Nanobody design against a Sporolactobacillus PqqD family protein

This site asks a binder to satisfy mixed chemistry in a small space. The target, a PqqD family protein from Sporolactobacillus, presents a strand beside helices, with nonpolar side chains lying close to charged ones. Covering such a surface displaces water, and any polar group buried along the way needs a new partner.

Target sequence: METYYIRKKDRDTVEVEDEDSLMIIDTDVSTVTRLNGTGSQCWALLKERQSSESLARSLLTEQKQVTGDNELSRLSSDIQIFLDEMVHCGLIENEG

Starting nanobody: QVQLQESGGGSVQAGGSLTLSCAASGYFYYPVAMGWFRQAPGKENEGVAAINTLSGSTTYADSVKGRFTISRDNAKDTVYLRMNSLKPEDTAIYYCASSVQPVSGFDGYRYWGQGTQVTVSS

Modelled complex:
């Protein structure tokens, strides 16, 4: 059973774009999270419910890197670590 | 996740100098804080120096103030620890650590390097 995640809807956040990064400022708790391009792509997709696998598939499609099950599994594992940290940061929530 | 790679450790005589470096690379994040910690044999891990990578603000342990300087490469997520006037009690494994969230002092660092040995002989 896959675990799904989505942006917390009750947070007051400000996004600041730079050439190579996205800063997400949570004004409720005065925190800053700085994402690279890959992280910001995931953040954009998290407007809708996502799993580590669905994010991995979306990223591979966007980068036109169609690879076998090993590359998808590896990227999904990396994305799961990203999702866990975003939950810890209070920016997304586990939707079950 | 953030990966950290330390380098620059080694052996020096007391009074000598060393510079450690730590390169950070992230799959999804840029760190917003980086720091150096150390663990001497039989002692607990202690914070040495930290830098906020957005503001440039620094924090130092009292035991190294005036002798150690943390700095950051503006173009890369690399931090340095310049250690001058080294003493035998500075002998330790030095670890680079980082956070993707703002931290207070030396608490809240979640990503750690493998460590680099610094040995100061009298």
């Amino acid at each position: 059973m896959e675990t799904y995640y989505i942006r917390k809807k009750d947070r007051d956040t400000v996004e600041v774009e730079d050439e190579d990064s996205l800063m997400i400022i949570d004004t409720d708790v005065s925190t800053v999270t700085r994402l690279n391009g890959t992280g910001s792509q995931c953040w954009a997709l998290l407007k809708e419910r996502q799993s580590s696998e669905s994010l991995a598939r979306s990223l591979l499609t966007e980068q036109k890197q169609v690879t076998g099950d090993n590359e998808l599994s590896r990227l999904s594992s990396d994305i799961q670590i990203f999702l866990d940290e975003m939950v810890h940061c209070g920016l997304i929530e586990n939707e079950g | 996740q953030v990966q950290l790679q330390e380098s620059g450790g080694g052996s020096v005589q007391a009074g000598g100098s060393l510079t450690l470096s730590c390169a950070a690379s992230g799959y999804f994040y840029y760190p917003v804080a980086m720091g150096w910690f150390r663990q001497a044999p039989g002692k607990e891990n202690e914070g040495v120096a930290a830098i906020n990578t957005l503001s440039g603000s620094t924090t130092y342990a009292d035991s190294v103030k005036g002798r150690f300087t943390i700095s950051r490469d503006n173009a890369k997520d690399t931090v340095y620890l310049r250690m001058n006037s080294l003493k035998p009690e500075d002998t330790a494994i030095y670890y680079c650590a980082s956070s993707v969230q703002p931290v207070s002092g030396f608490d809240g660092y979640r990503y750690w390097g493998q460590g680099t040995q610094v040995t100061v002989s009298s």

All structures and binding changes here are computed, not measured at the bench. Numbering is sequential along each chain and follows no antibody scheme.

At the start, the binder's CDR1 runs past target Arg34 and Asn36 and reaches the helices, while CDR3 lies near target Glu85. Each variant is built on, and compared with, the best design so far, called the reference.

1. With leucine in place of Tyr29, the variant is predicted to bind tighter than the reference. In CDR1, the tyrosine lies against target Thr33, Leu35, Phe82, Glu85 and Met86 and hydrogen-bonds to the Phe82 backbone. Leucine keeps only Leu35, Phe82 and Glu85. Improvement despite lost contacts suggests that this largely nonpolar patch prefers a side chain with no hydroxyl. Leu29 is carried forward.

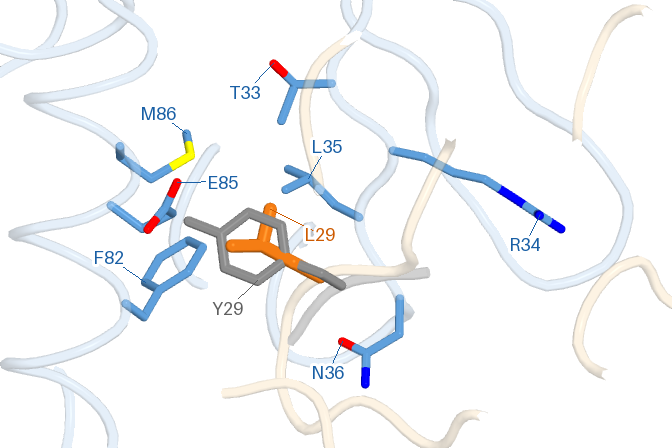
Leucine (orange) in place of Tyr29 (gray), with target residues including Leu35, Phe82 and Glu85 in blue. In every panel, a dashed line is a polar contact in that particular model; the description keeps to bonds found in a majority of the models.

2. For binding to the target, isoleucine in place of Pro102 with histidine in place of Arg110 is predicted to be detrimental. In CDR3, Ile102 makes fuller contact with target Val32, while His110 stays against target His88 but lacks arginine's salt bridge to Glu85. The lost charge pair is a plausible cause, though replacing proline could also loosen the loop. Neither swap is kept.

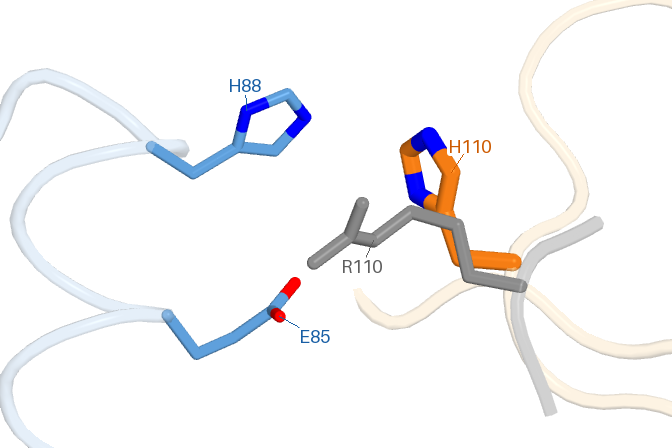
Histidine in place of Arg110, beside target Glu85 and His88.

3. The computed verdict on proline in place of Tyr30 with aspartate in place of Gly108 is greatly reduced binding. Binder Tyr30 pairs its backbone with that of target Arg34, whereas Gly108 in CDR3 has no consistent contact. The variant cannot be placed reliably, so its contacts are unknown. Proline lacks an amide hydrogen and may disrupt the pairing. The reference stands.

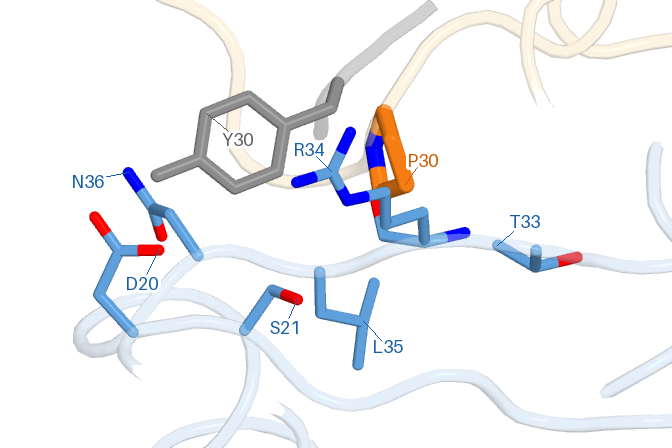
Proline in place of Tyr30, overlaid on the reference pose near target Arg34, Leu35 and Asn36.

4. A variant with histidine in place of Tyr27, leucine in place of Tyr30 and histidine in place of Tyr111 is modelled as about equally effective. His27 adds hydrogen bonds to target Asn36 and Asp78, and Leu30 preserves the backbone pairing with target Arg34. In CDR3, His111 loses tyrosine's hydrogen bond to target Glu85. Gains and losses may cancel, and none of the swaps is adopted.

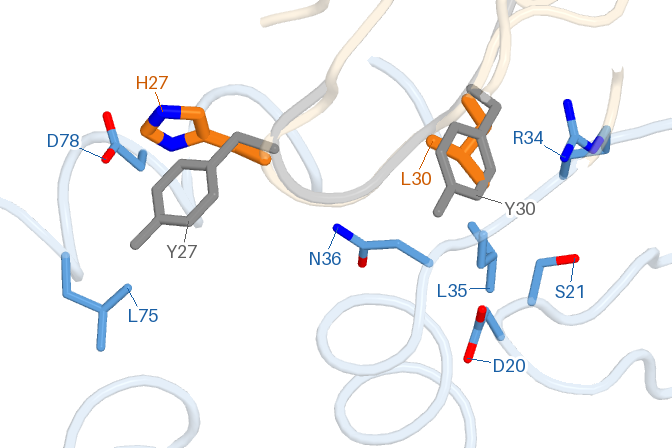
Leucine in place of Tyr30 and histidine in place of Tyr27, with target Arg34, Asn36 and Asp78.

5. Methionine in place of Tyr30 and arginine in place of Gln101 send predicted binding up. Met30 keeps the backbone pairing and rests on target Arg34 and Asn36, giving up Ser21 and Leu35. In CDR3, Arg101 retains contact with target Cys89, and its longer side chain hydrogen-bonds to His88. Either swap could contribute, and both enter the reference.

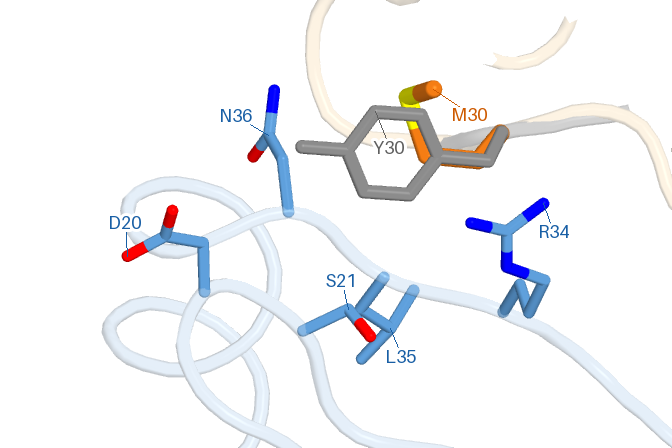
Methionine in place of Tyr30, near target Ser21, Arg34 and Asn36.

6. With glutamate in place of Phe28 and isoleucine in place of Leu29, the variant is expected to bind far more weakly. Binder Phe28 fills a pocket formed by target Thr38, Gly39, Cys42, Asp78, Ile79 and Phe82. The variant docks differently, with Glu28 against target Leu75 and Ile29 occupying part of that pocket. A carboxylate probably fares badly among nonpolar groups and next to an aspartate. Both swaps are dropped.

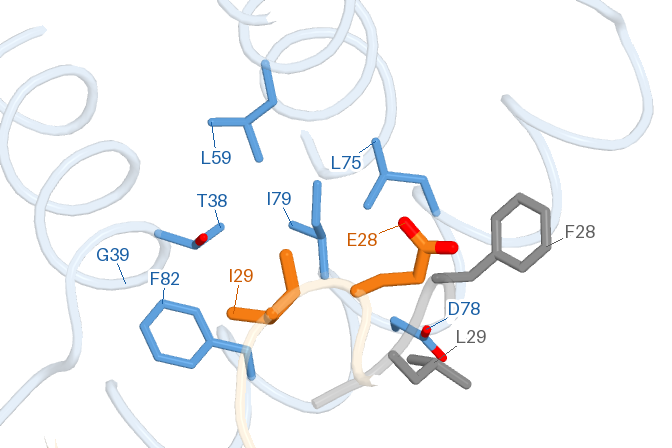
Glutamate in place of Phe28 and isoleucine in place of Leu29, with the reference overlaid on the variant's pose near target Leu75, Ile79 and Phe82.

7. Combining serine in place of Gly26, arginine in place of Phe28 and serine in place of Arg101 is detrimental to predicted binding. Arg28 still reaches target Thr38, Gly39 and Phe82, but not Cys42, Asp78 or Ile79. Ser26 loses a backbone hydrogen bond to target Asn36, and Ser101 no longer reaches target His88. Every swap sheds contacts, so the cost cannot be pinned on one. The reference is unchanged.

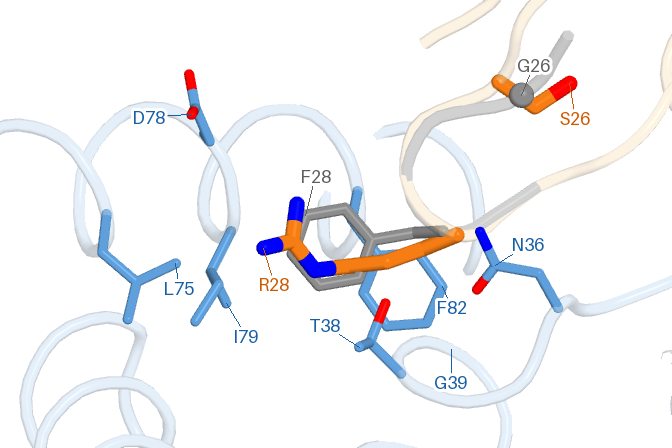
Arginine in place of Phe28 and serine in place of Gly26, with target Asn36, Thr38 and Phe82.

8. The verdict on isoleucine in place of Phe28 with threonine in place of binder Val32 is sharply reduced predicted binding. Ile28 keeps the backbone bond to target Asn36 but misses Gly39 and Cys42. Binder position 32, also in CDR1, goes from marginal contact to none that persists. Hydrophobicity alone seems insufficient for the pocket, although the threonine may share the blame. Neither is retained.

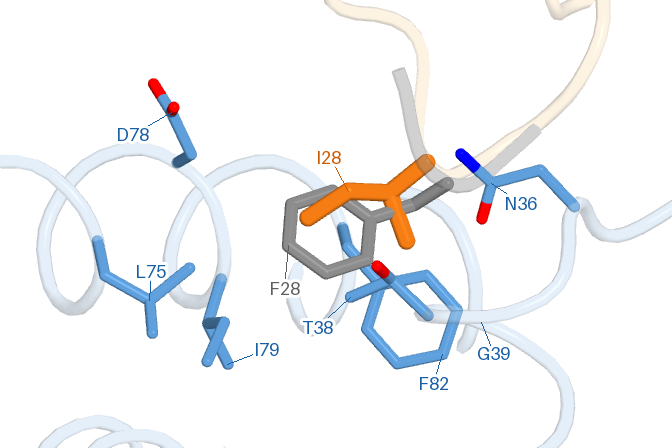
Isoleucine in place of Phe28, among target Thr38, Gly39, Ile79 and Phe82.

9. A variant with arginine in place of Leu29 and glycine in place of Tyr111 is modelled as a weaker binder. Arg29 forms a salt bridge with target Glu85 but leaves Leu35. Gly111 forfeits the hydrogen bond to that glutamate, and binder Arg101 loses target His88 and Cys89. The new charge pair apparently cannot cover these losses, and the reference stays.

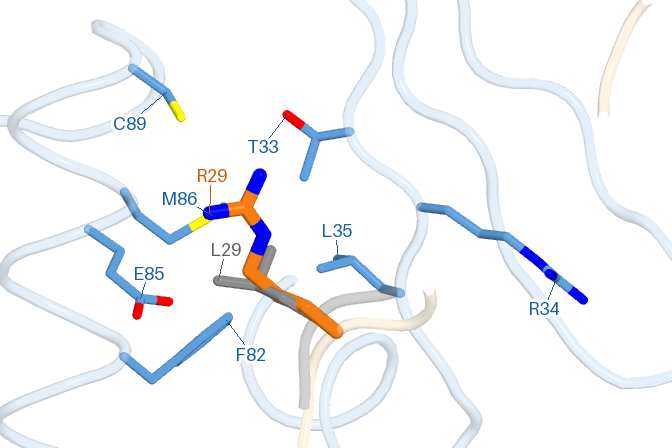
Arginine in place of Leu29, with target Leu35, Phe82 and Glu85.

10. Glutamine in place of Tyr27, valine in place of Leu54 and threonine in place of Val103 move computed binding up. Where tyrosine only leans on target Asp78, Gln27 also hydrogen-bonds to it and adds a backbone bond to target Asn36. Val54 in CDR2 draws back from target Met23 and Val32, and position 103 in CDR3 has no lasting contact either way. An amide suits the aspartate, but its contribution is not isolated. All three are carried forward.

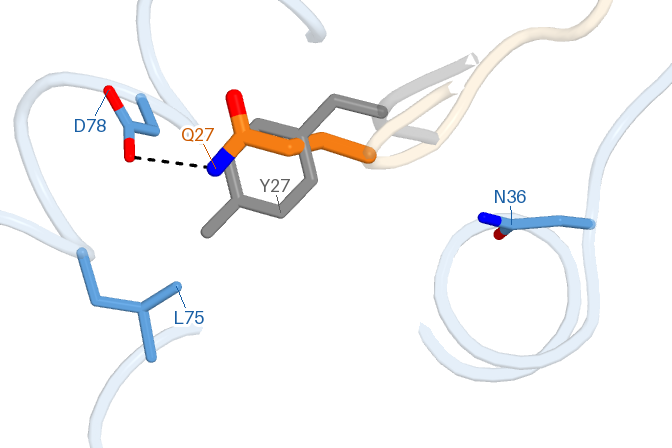
Glutamine in place of Tyr27, near target Asn36, Leu75 and Asp78.

11. With phenylalanine in place of Leu29 and isoleucine in place of Val100, the variant is predicted to bind tighter. Phe29 keeps leucine's contacts and recovers target Thr33 and Met86, offering tyrosine's reach without its hydroxyl. In CDR3, Ile100 sits more fully against target Glu85, although binder Tyr111 loses its hydrogen bond there. Better packing at either position may explain the gain, and both swaps join the reference.

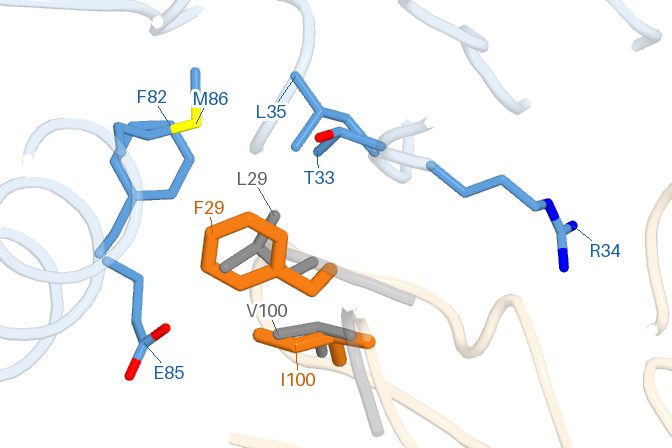
Phenylalanine in place of Leu29 and isoleucine in place of Val100, with target Thr33, Phe82, Glu85 and Met86.

12. For binding, lysine in place of Gln27 with asparagine in place of Phe28 is expected to be detrimental. Lys27 trades the hydrogen bond to target Asp78 for a salt bridge. Asn28 holds the backbone bond to target Asn36, but within the pocket it touches only Phe82. Poor filling by a small polar residue likely outweighs the charge pair. Both are set aside.

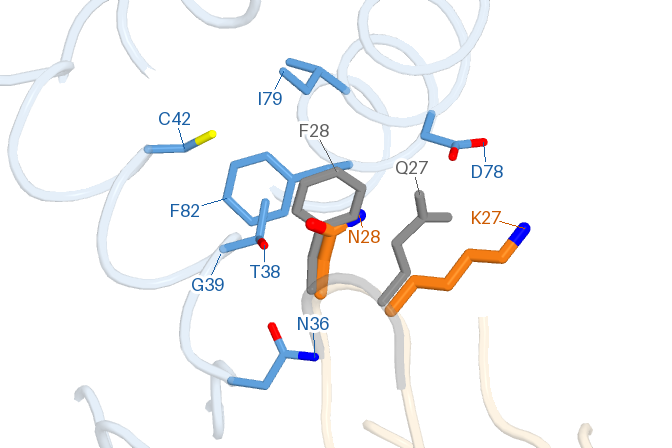
Asparagine in place of Phe28 and lysine in place of Gln27, with target Asn36, Asp78 and Phe82.

13. The computed verdict on tyrosine in place of Met30 is reduced binding. This reversion keeps the backbone pairing with target Arg34 and regains Ser21 and Leu35, so the contacts do not explain the decline. As a lone swap, it does show that the predictions prefer methionine in this setting. Met30 stays.

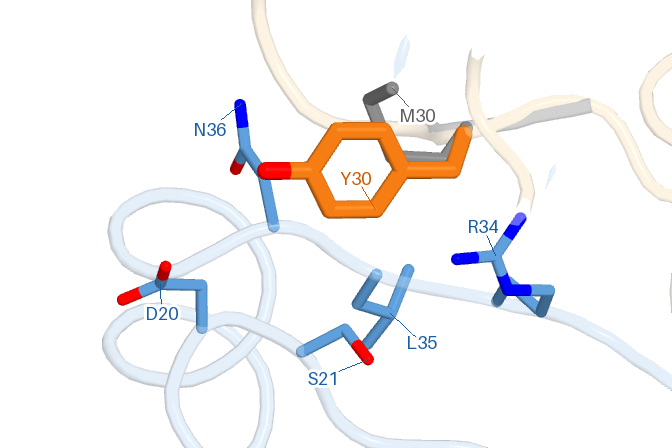
Tyrosine in place of Met30, beside target Ser21, Arg34 and Leu35.

14. Proline in place of Phe28 gives a much weaker predicted binder. The backbone bond to target Asn36 survives, but pocket contact shrinks to Phe82, and binder Gln27 loses its hydrogen bond to target Asp78. The backbone bond alone appears insufficient without the aromatic ring, and proline may also constrain the loop. Phe28 is retained.

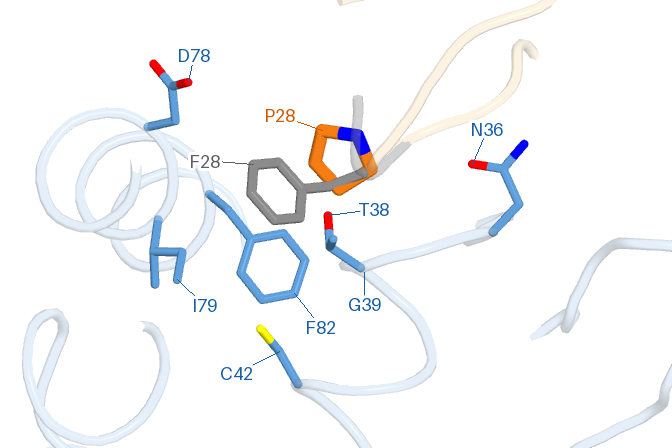
Proline in place of Phe28, with target Asn36, Cys42, Asp78 and Phe82.

15. Leucine in place of Val54 leaves modelled binding roughly flat. Both touch target Met23. Leucine also reaches target Val32, while the binder's own Val32 loses contact with target Arg34. This CDR2 position seems to tolerate either size, suggesting that it contributes little to the gain in variant 10. The reference keeps Val54.

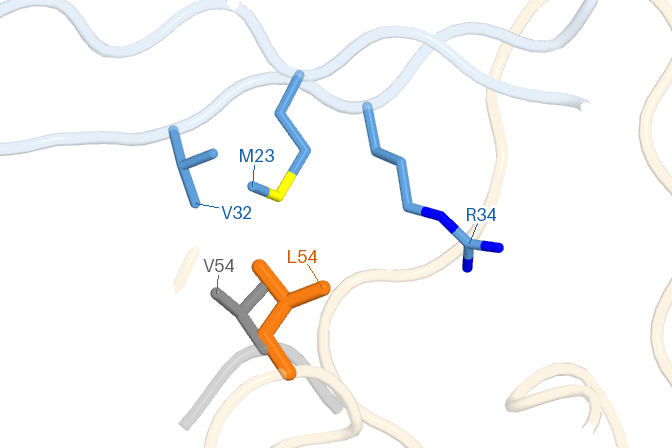
Leucine in place of Val54, near target Met23, Val32 and Arg34.

16. With threonine in place of Phe28, the variant is predicted to bind far more weakly. Thr28 only grazes target Thr38 and loses the backbone bond to Asn36. The binder shifts, and its Gln27 no longer hydrogen-bonds to target Asp78. A short polar side chain probably cannot seat the loop as the ring does. The swap is discarded.

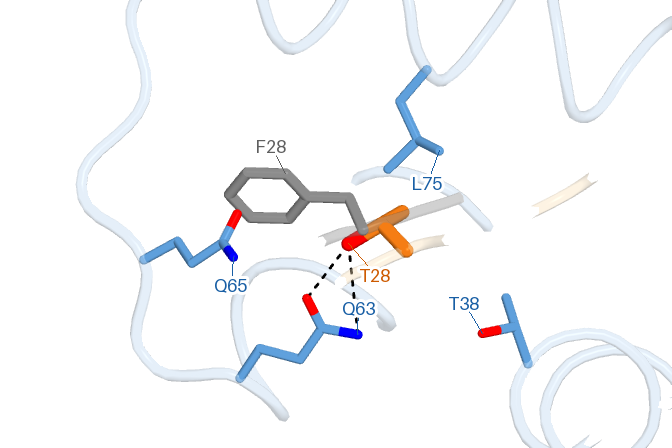
Threonine in place of Phe28, with the reference overlaid on the variant's pose near target Thr38, Gln63, Gln65 and Leu75.

17. Arginine in place of Gln27 with glycine in place of Phe29 is strongly detrimental to computed binding. Arg27 exchanges glutamine's hydrogen bond and packing at target Asp78 for a salt bridge. Gly29 gives up the ring's whole patch and merely brushes target Arg34, Leu35 and Asn36. Lost packing and a more flexible loop are likely causes, though the swaps are not separated. Neither is kept.

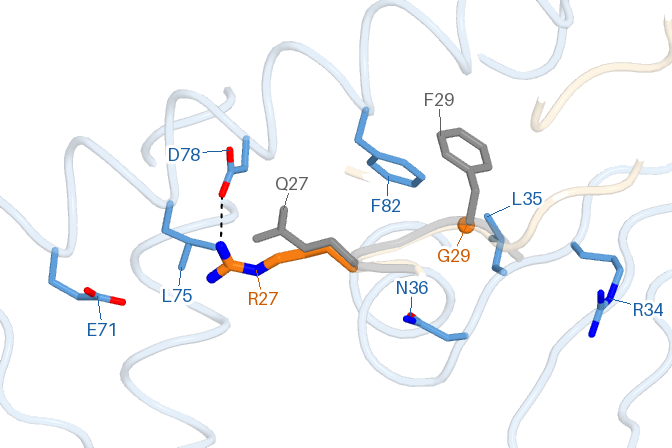
Glycine in place of Phe29 and arginine in place of Gln27, with target Leu35, Asp78 and Phe82.

The best design overall is variant 11, predicted to bind far better than the start. It carries Gln27, Phe29, Met30, Val54, Ile100, Arg101 and Thr103, and its interface is modelled with confidence.

Final sequence: QVQLQESGGGSVQAGGSLTLSCAASGQFFMPVAMGWFRQAPGKENEGVAAINTVSGSTTYADSVKGRFTISRDNAKDTVYLRMNSLKPEDTAIYYCASSIRPTSGFDGYRYWGQGTQVTVSS

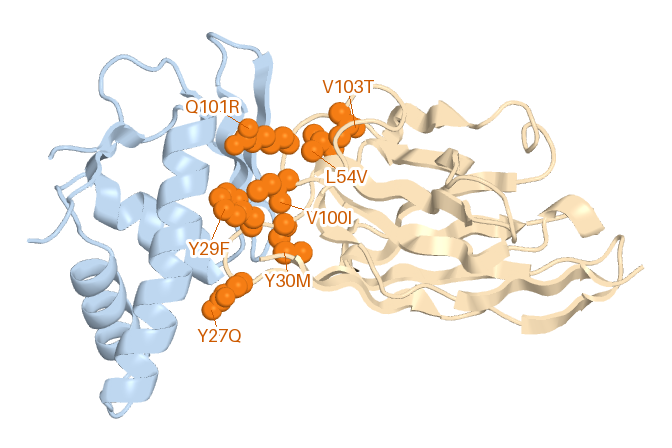
The final complex, with the target pale blue, the binder pale orange and side chains that differ from the start as orange spheres.

The predictions favor an interface carried by CDR1, with phenylalanines at binder positions 28 and 29. Phe28 fills the helical pocket around target Gly39, Cys42, Ile79 and Phe82, and every variant that replaces it fares worse. Position 29 suits a large nonpolar side chain over target Leu35, Phe82 and Met86. On either side, the favored design has a hydrogen-bonding glutamine at 27, facing target Asp78, and a flexible methionine at 30, with the loop's backbone bonded to target Arg34 and Asn36.

In CDR3, the best model surrounds target Glu85 with Ile100 and salt bridges from Arg101 and Arg110, though none of these is tested alone. Binder position 54 accepts valine or leucine. The predictions argue against small, polar or charged residues at 28 and, from combined swaps only, against isoleucine there, glycine or arginine at 29 and proline at 30. They consistently favor keeping the nonpolar packing of CDR1 over trading it for a new salt bridge.